The target is a ubiquitin-like domain-containing protein from Bdelloidea, possibly one domain of it: MLTYPKQINLTVIRKSDGKTMRLHVPEYVTVHYLKTQLKQSFHSNNDKFHLYYKGKHIRSRHLLKYYGISNEANNIQIILK

The starting binder is an antibody Fv: VH: QVQLVQSGAEVKKPGSSVKVSCKASGYSLDEFNTNWVRQAPGQGLEYLGIIIPMIGKTNYNEKFKGRVTITADKSTSTAYMELSSLRSEDTAVYYCAREPLIINLDGDGLFVWGQGTMVTVSS VL: DVVMTQSPLSLPVTLGQPASISCRSSQSLQDSFGINRLYWFQQRPGQSPRRLIYQASNRDSGVPDRFSGSGSGTDFTLKISRVEAEDVGVYYCMQLLFLPFTFGQGTKLEIK

In silico complex, binder last:
Amino acid sequence: MLTYPKQINLTVIRKSDGKTMRLHVPEYVTVHYLKTQLKQSFHSNNDKFHLYYKGKHIRSRHLLKYYGISNEANNIQIILK
Amino acid sequence: QVQLVQSGAEVKKPGSSVKVSCKASGYSLDEFNTNWVRQAPGQGLEYLGIIIPMIGKTNYNEKFKGRVTITADKSTSTAYMELSSLRSEDTAVYYCAREPLIINLDGDGLFVWGQGTMVTVSS
Amino acid sequence: DVVMTQSPLSLPVTLGQPASISCRSSQSLQDSFGINRLYWFQQRPGQSPRRLIYQASNRDSGVPDRFSGSGSGTDFTLKISRVEAEDVGVYYCMQLLFLPFTFGQGTKLEIK
């Protein structure tokens, strides 16, 4: 029996106004996919923003797990600038 | 805000195939998983299968013994379900239903259903 | 496949009175993060299903607060605190942890 992919518990914080979003994210997603969803969820017409994890810019081509963002990490906060 | 539009009703003969389409307006196919569900007249909901476009995987309810095929076309944001070797008991309304890969715990509802496609199988 | 069992299958209710629908699964629906992968849907006569509750207890946008979901693991409940005429329809639970996903049989809510 195949299980649905595991979810990662993320909090995204928009730096400009402090607005937050709590997400369950499949463990296999890329930074690109996360950015696409955030653009829609924040209803922003600005396509240019960057995501940061523990102060480091996370790049669109990589999986979240490349940066240690996985279901084994705790208190995952992503900063949107 | 996601709206799913399915192809129109079909009347089919036993032994033939049907292919139902499901198009989302305004969003990329990669943003959602597409589920297919059917409902025979007066009956409950029955799950057919899923396509997960980001990882290129499908999963089918074994009850249909390989008769169901689910595909997607990224360029048109359209998913398809094909059911082959049709029988009279396959007469049903066929629904697509989509859920985003990422669930926003503070946001709106995310599991959206198409309007349904009636498929009638009769000789 | 995970078996989803709803009770009752038929639920006549007097307007303004509470209603309660049970859903039981043959396996725990709690994922590795403790999230119960259980949805509730409402299907009004002649319409497509509509999601009411996601992840056992979260109301979808636009769902009146008289609807609430509760439960964990294998036992889940949908409650309507005061039934209104517009609540007539069939209610389904659906598990979303194990493929293939599966539905309960449905509970037909009617005004008596």

The site spans the target's N-terminal loop (Met1 to Pro5), a strand from Met21 to Pro26, and a patch where Tyr28 and Val29 meet the helix bearing Tyr33, Leu34 and Gln37. Target Gln7, Asn9 and the loop from Asn71 to Asn74 form a polar flank. Numbering is sequential along each chain and follows no antibody scheme. Every structure and binding outcome here comes from computation rather than experiment.

The first step puts valine in place of heavy-chain Ile55 and aspartate in place of heavy-chain Asn104. Computed binding goes down, and the starting design remains the running best. Valine still meets target Tyr28, and aspartate still lies against target Met21 and Leu23, where a charge is plausibly unwelcome. Nearby, heavy-chain Asp106 loses its hydrogen bond to the backbone of target Arg22.

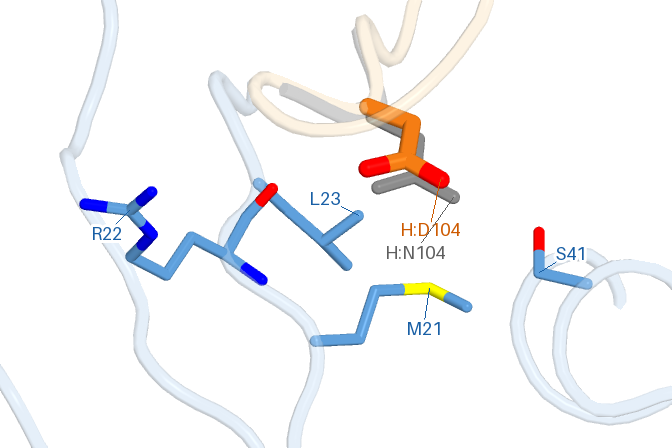
Aspartate (orange) in place of heavy-chain Asn104 (gray), with target Met21, Arg22 and Leu23 (blue). Throughout, dashed lines are the polar contacts of just the one model drawn; the text follows the consensus of the predictions, so the two can differ.

Next come aspartate in place of heavy-chain Glu99 and glutamine in place of light-chain Leu99. The predicted loss is large. The glutamate only grazes target Tyr4, whereas the leucine rests on target Leu2 and shares a backbone hydrogen bond with it. The variant cannot be placed reliably, so its contacts offer no explanation.

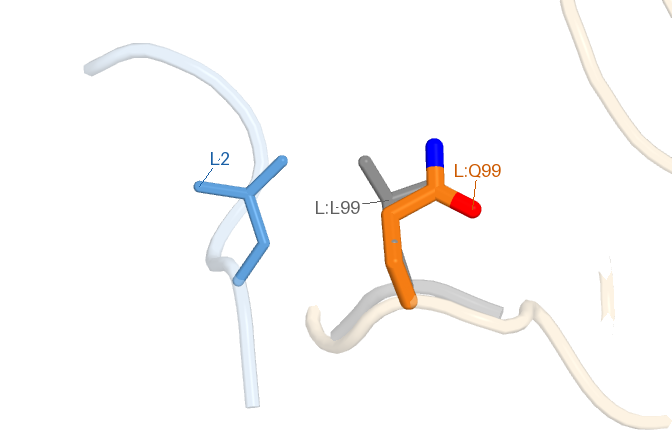
Glutamine in place of light-chain Leu99, overlaid on the earlier pose beside target Leu2.

With tyrosine in place of heavy-chain Ile55 and tryptophan in place of heavy-chain Asp106, the design underperforms badly in silico. The isoleucine contacts target Tyr28, and the aspartate holds target Arg22 by a salt bridge and a hydrogen bond to its backbone. No dependable pose emerges, but tryptophan cannot form that salt bridge, a likely cost.

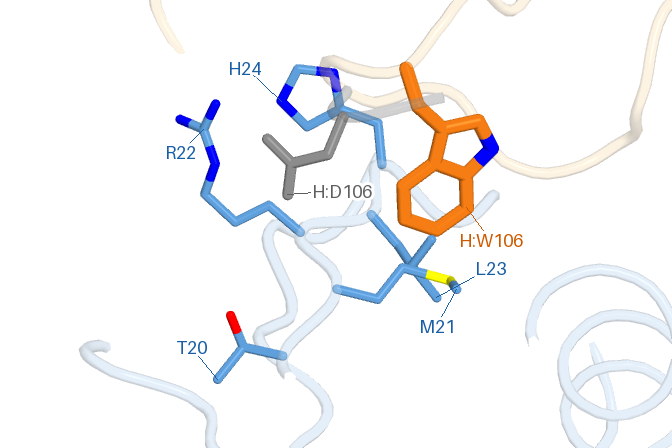
Tryptophan in place of heavy-chain Asp106, overlaid on the earlier pose with target Thr20 to His24.

Asparagine in place of heavy-chain Glu31, with phenylalanine in place of heavy-chain Met54, is predicted to improve binding. The glutamate bonds to target Tyr33 through its backbone, while asparagine hydrogen-bonds to both target Tyr33 and Gln37. Phenylalanine covers target Tyr28, Val29 and Tyr33 as methionine does, and its ring may suit this aromatic patch better. Either could be responsible, and both enter the running best.

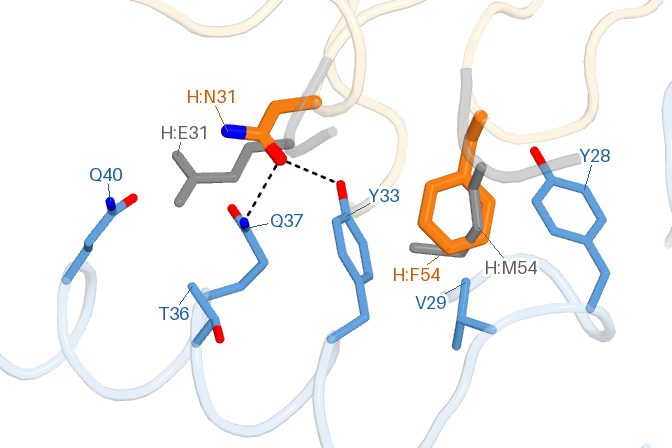
Phenylalanine and asparagine in place of heavy-chain Met54 and Glu31, with target Tyr28, Val29, Tyr33 and Gln37.

Proline in place of heavy-chain Leu101 and tyrosine in place of light-chain Phe33 give a predicted loss. Proline trades the leucine's contacts with target Pro26 and Tyr28 for one with target Tyr33, which loses its hydrogen bond to heavy-chain Asn31. The new tyrosine adds bonds to the target backbone at Gln7 and Asn71, yet the pair is not kept.

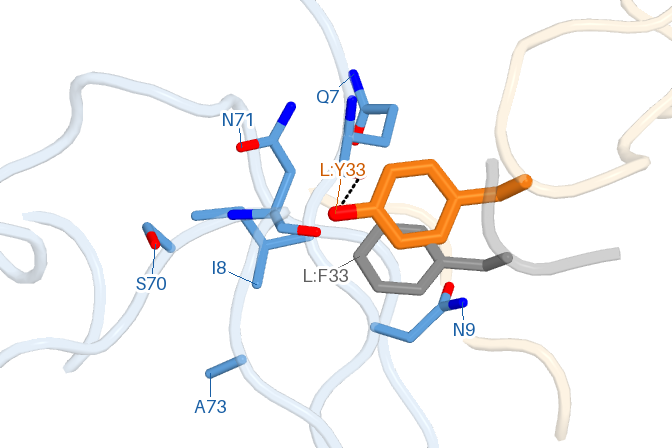
Tyrosine in place of light-chain Phe33, with target Gln7, Ile8, Asn9 and Asn71.

The next step sets proline in place of heavy-chain Asp106 and asparagine in place of light-chain Phe33. Computed binding goes down sharply. Proline keeps none of the aspartate's hold on target Arg22. The phenylalanine spreads over target Gln7, Ile8, Asn9 and Asn71, whereas the smaller asparagine rests only on Asn9 and bonds to the Gln7 backbone. Lost charge pairing and lost surface probably both count.

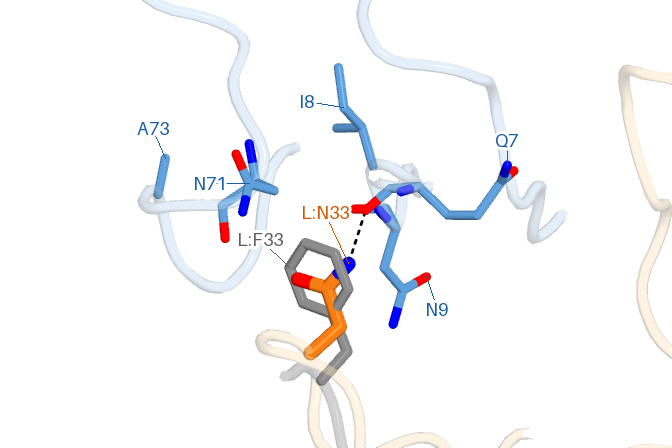
Asparagine in place of light-chain Phe33, with target Gln7, Ile8, Asn9 and Asn71.

Arginine in place of light-chain Ser32 and aspartate in place of light-chain Leu97 bring a predicted gain, and both join the running best. Serine scarcely reaches target Asn71. The longer arginine bonds to that residue's backbone, lies along it and target Glu72, and bonds to target Asn74. Aspartate simply preserves the leucine's backbone bond with target Tyr4. The contacts point to arginine, although this step does not isolate it.

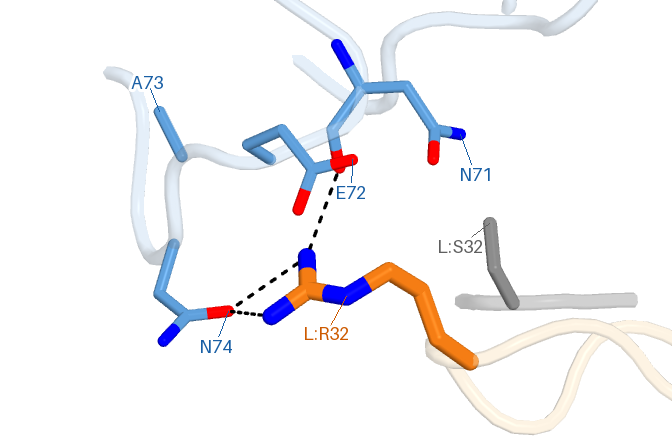
Arginine in place of light-chain Ser32, with target Asn71 to Asn74.

Tyrosine in place of heavy-chain Leu105, with lysine in place of light-chain Arg32, is predicted to be very harmful. Tyrosine retains the leucine's contacts with target Arg22 and His24 and adds a hydrogen bond to the latter. Lysine keeps only the bond to the target Asn71 backbone, suggesting that charge alone cannot stand in for arginine's branched, planar tip. Heavy-chain Asn33 also loses its bond to target Tyr4.

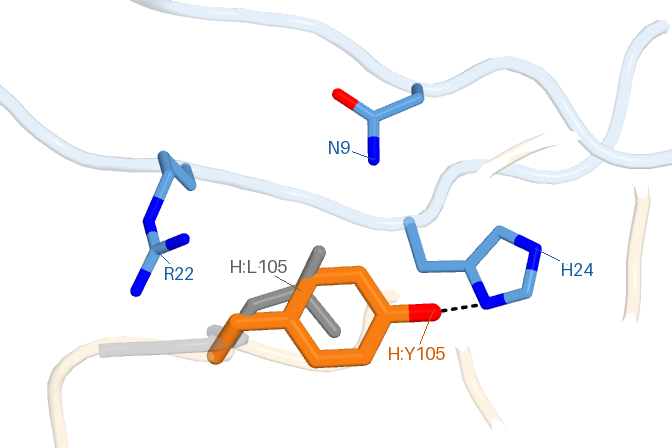
Tyrosine in place of heavy-chain Leu105, with target Asn9, Arg22 and His24.

With glutamate in place of heavy-chain Ile52 and methionine in place of light-chain Arg37, the design underperforms in silico. Both original residues make only marginal contact, whereas glutamate bonds to target Tyr28 and methionine leans on target His24. Losses elsewhere may outweigh these additions: light-chain Gln55 no longer bonds to target His24, and heavy-chain Leu101 leaves target Tyr28.

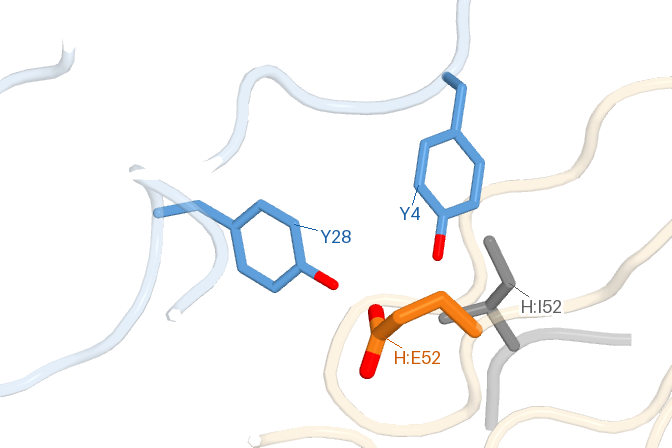
Glutamate in place of heavy-chain Ile52, with target Tyr4 and Tyr28.

Proline in place of heavy-chain Leu101 returns, now with tryptophan in place of light-chain Arg37. The pair is predicted to impair binding severely. The leucine sits against target Tyr28 and Tyr33, and the arginine skims target Gln7 and His24. Proline may distort the CDR-H3 loop and tryptophan may crowd the interface, but without a trustworthy pose both ideas are conjecture.

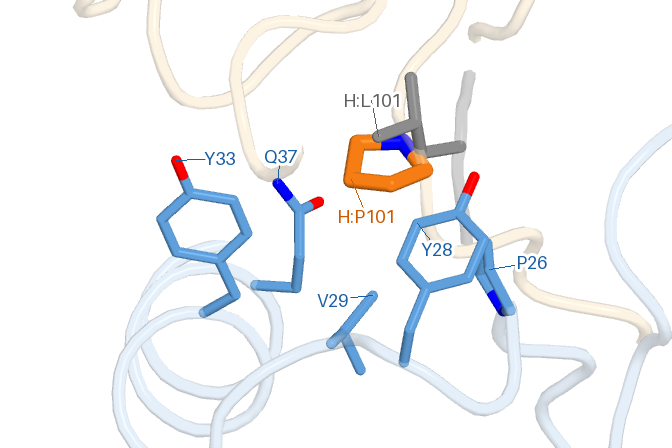
Proline in place of heavy-chain Leu101, with target Pro26, Tyr28 and Tyr33.

Tyrosines in place of heavy-chain Asn59 and light-chain Asp97 leave computed binding about level, and the running best stands. The first exchanges a glancing contact with target Leu2 for one with target Pro5. The second keeps the bond to target Tyr4, which joins two backbones and so presumably asks little of the side chain.

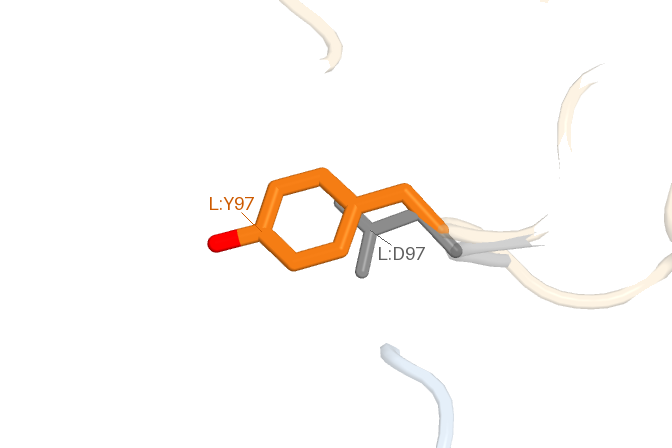
Tyrosine in place of light-chain Asp97, with no target residue near enough to draw.

Valine in place of heavy-chain Asn31 and tryptophan in place of heavy-chain Asp106 produce a large predicted loss. The variant's pose is uncertain. Valine's side chain cannot reproduce the hydrogen bonds to target Tyr33 and Gln37, nor tryptophan the salt bridge to target Arg22, so two polar anchors probably go at once.

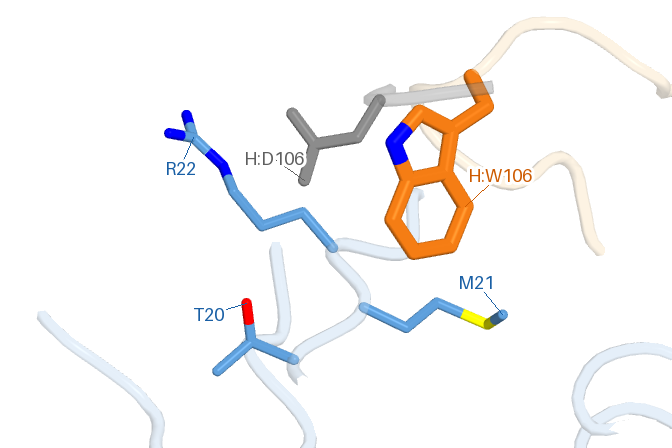
Tryptophan in place of heavy-chain Asp106, with target Thr20, Met21 and Arg22.

Glutamate in place of heavy-chain Asn59 and serine in place of light-chain Asp97 are predicted to be harmless but no help, and neither is kept. Glutamate makes fuller contact with target Leu2, while the backbone bond to target Tyr4 fades to a light touch with serine. These changes may be minor or may cancel.

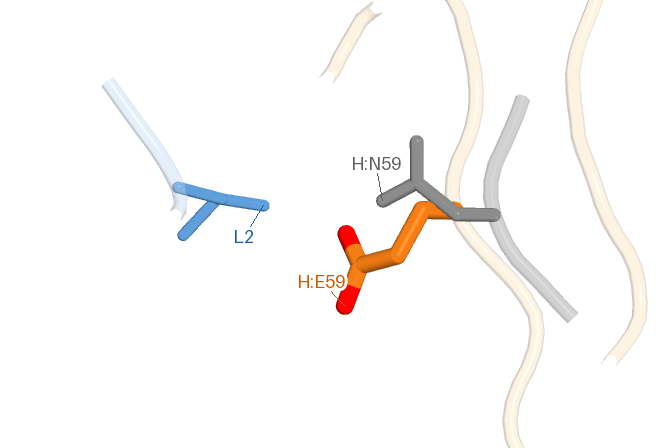
Glutamate in place of heavy-chain Asn59, with target Leu2.

With tyrosines in place of heavy-chain Ile103 and light-chain Arg32, computed binding goes down steeply. The heavy-chain position keeps its backbone bond with target His24. The light-chain tyrosine merely brushes target Asn74, and the loss of the arginine's network on that loop is the likelier cause.

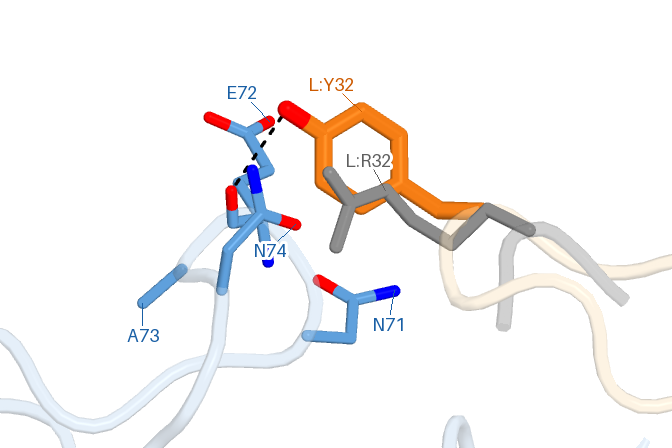
Tyrosine in place of light-chain Arg32, with target Asn71 to Asn74.

Arginine in place of heavy-chain Asn33, with methionine in place of light-chain Leu99, is predicted to impair binding. Arginine keeps a hydrogen bond to target Tyr4 and adds one to target Gln7. Methionine stays on target Tyr4 but gives up both packing and backbone pairing with target Leu2. The pose shifts, and heavy-chain Phe54 and Leu101 lose target Tyr28, so the cost may be spread across the interface.

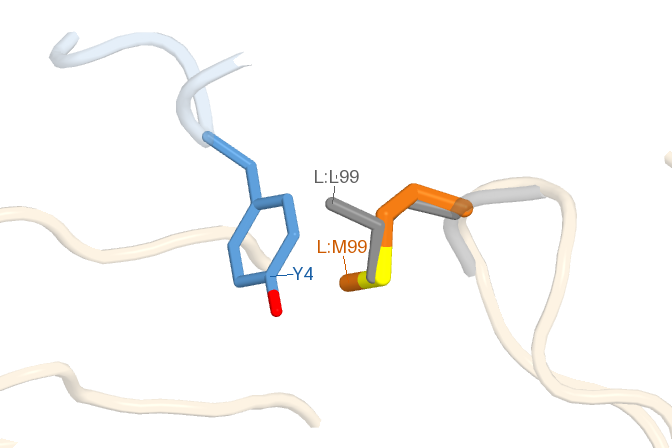
Methionine in place of light-chain Leu99 beside target Tyr4, with the earlier binder overlaid on the new pose.

Aspartate in place of heavy-chain Asn31 comes with tyrosine in place of light-chain Ile35. This design outperforms the running best in silico and succeeds it. Aspartate keeps the bonds to target Tyr33 and Gln37 and also nestles against the former. Where isoleucine hardly meets target Asn9, tyrosine bonds to target Arg22 and lies against target His24, a dual role suited to a hydroxyl-bearing ring. Both replacements may contribute.

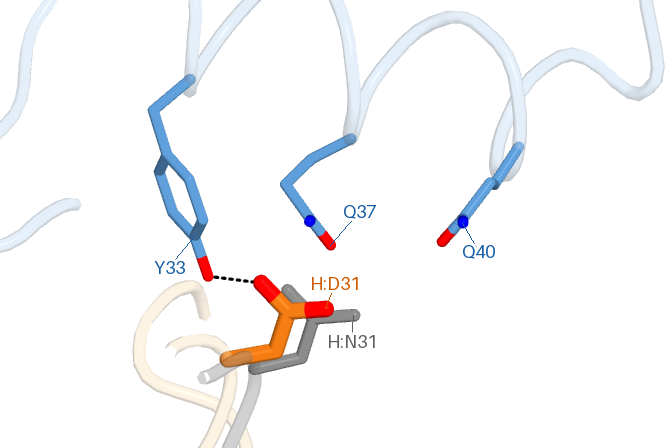
Aspartate in place of heavy-chain Asn31, with target Tyr33, Gln37 and Gln40.

Isoleucine in place of heavy-chain Phe54 and valine in place of light-chain Arg32 are together predicted to be harmful. Isoleucine loses the ring's contacts with target Tyr28, Val29 and Tyr33, and valine leaves the target's Asn71 loop for Asn9. The pose shifts, and light-chain Tyr35 loses its bond to target Arg22. These smaller, branched side chains seem to lack the necessary reach.

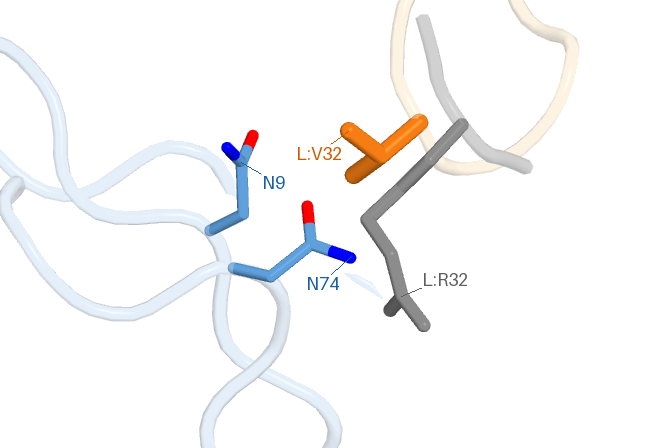
Valine in place of light-chain Arg32 near target Asn9 and Asn74, with the earlier binder overlaid on the new pose.

Phenylalanine in place of heavy-chain Ile103 and glutamine in place of light-chain Phe33 yield a predicted loss. The new ring adds contact with target His24, and glutamine stays against target Asn9 while bonding to the target backbone there and at Ala73. However, heavy-chain Asp106 and light-chain Arg32 lose their bonds to the backbones of target Arg22 and Asn71, respectively, which may matter more.

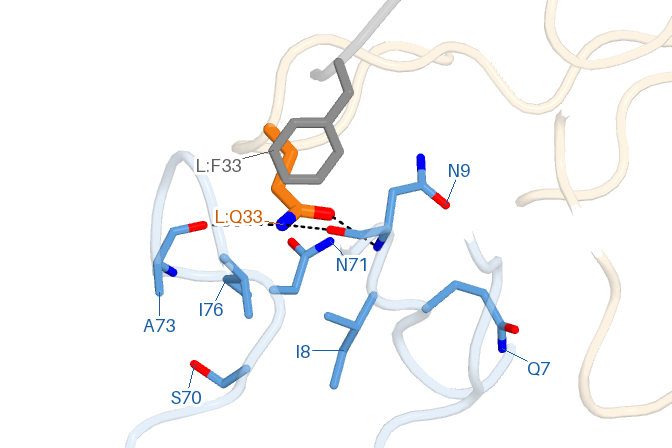
Glutamine in place of light-chain Phe33, with target Asn9, Asn71 and Ala73.

The overall best design carries heavy-chain Asp31 and Phe54 with light-chain Arg32, Tyr35 and Asp97. It far outperforms the start in silico, and its interface is predicted with moderate confidence.

Its sequence is: VH: QVQLVQSGAEVKKPGSSVKVSCKASGYSLDDFNTNWVRQAPGQGLEYLGIIIPFIGKTNYNEKFKGRVTITADKSTSTAYMELSSLRSEDTAVYYCAREPLIINLDGDGLFVWGQGTMVTVSS VL: DVVMTQSPLSLPVTLGQPASISCRSSQSLQDRFGYNRLYWFQQRPGQSPRRLIYQASNRDSGVPDRFSGSGSGTDFTLKISRVEAEDVGVYYCMQLDFLPFTFGQGTKLEIK

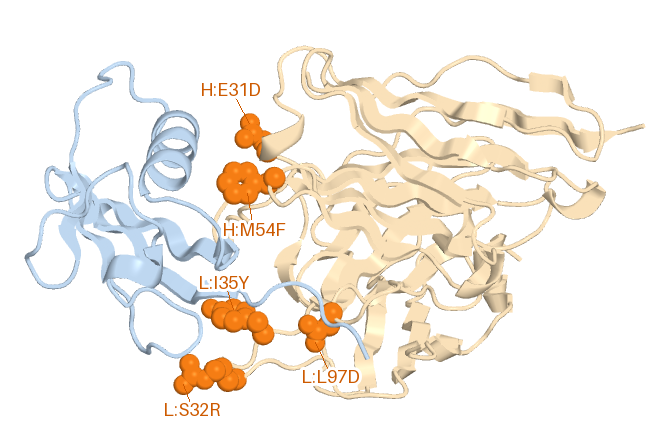
The whole complex, with the target pale blue, the binder pale orange and side chains that differ from the start as orange spheres.

Because replacements come in pairs, the preferences of single positions are inferences. Along the target's Met21 strand, the predictions favor backbone pairing by heavy-chain Ile103 and Leu105, a carboxylate at heavy-chain 106 for target Arg22, and tyrosine at light-chain 35 to span target Arg22 and His24. Heavy-chain Ile102, never varied, supplies a hydrophobic contact between strand and helix. Around target Tyr33, they favor an aromatic ring at heavy-chain 54 and a short hydrogen-bonding side chain at heavy-chain 31. On the polar flank they favor light-chain Arg32 beside Phe33, and at the target's N-terminus they favor keeping heavy-chain Asn33 and the hydrophobic light-chain Phe98, Leu99 and Phe101. Heavy-chain 59 and light-chain 97 appear tolerant.

The predictions disfavor designs that remove heavy-chain Asp106 or light-chain Arg32, put proline at heavy-chain 101, or bring a negative charge against target Met21 and Leu23. They also tend to disfavor new hydrogen bonds won at the expense of established contacts.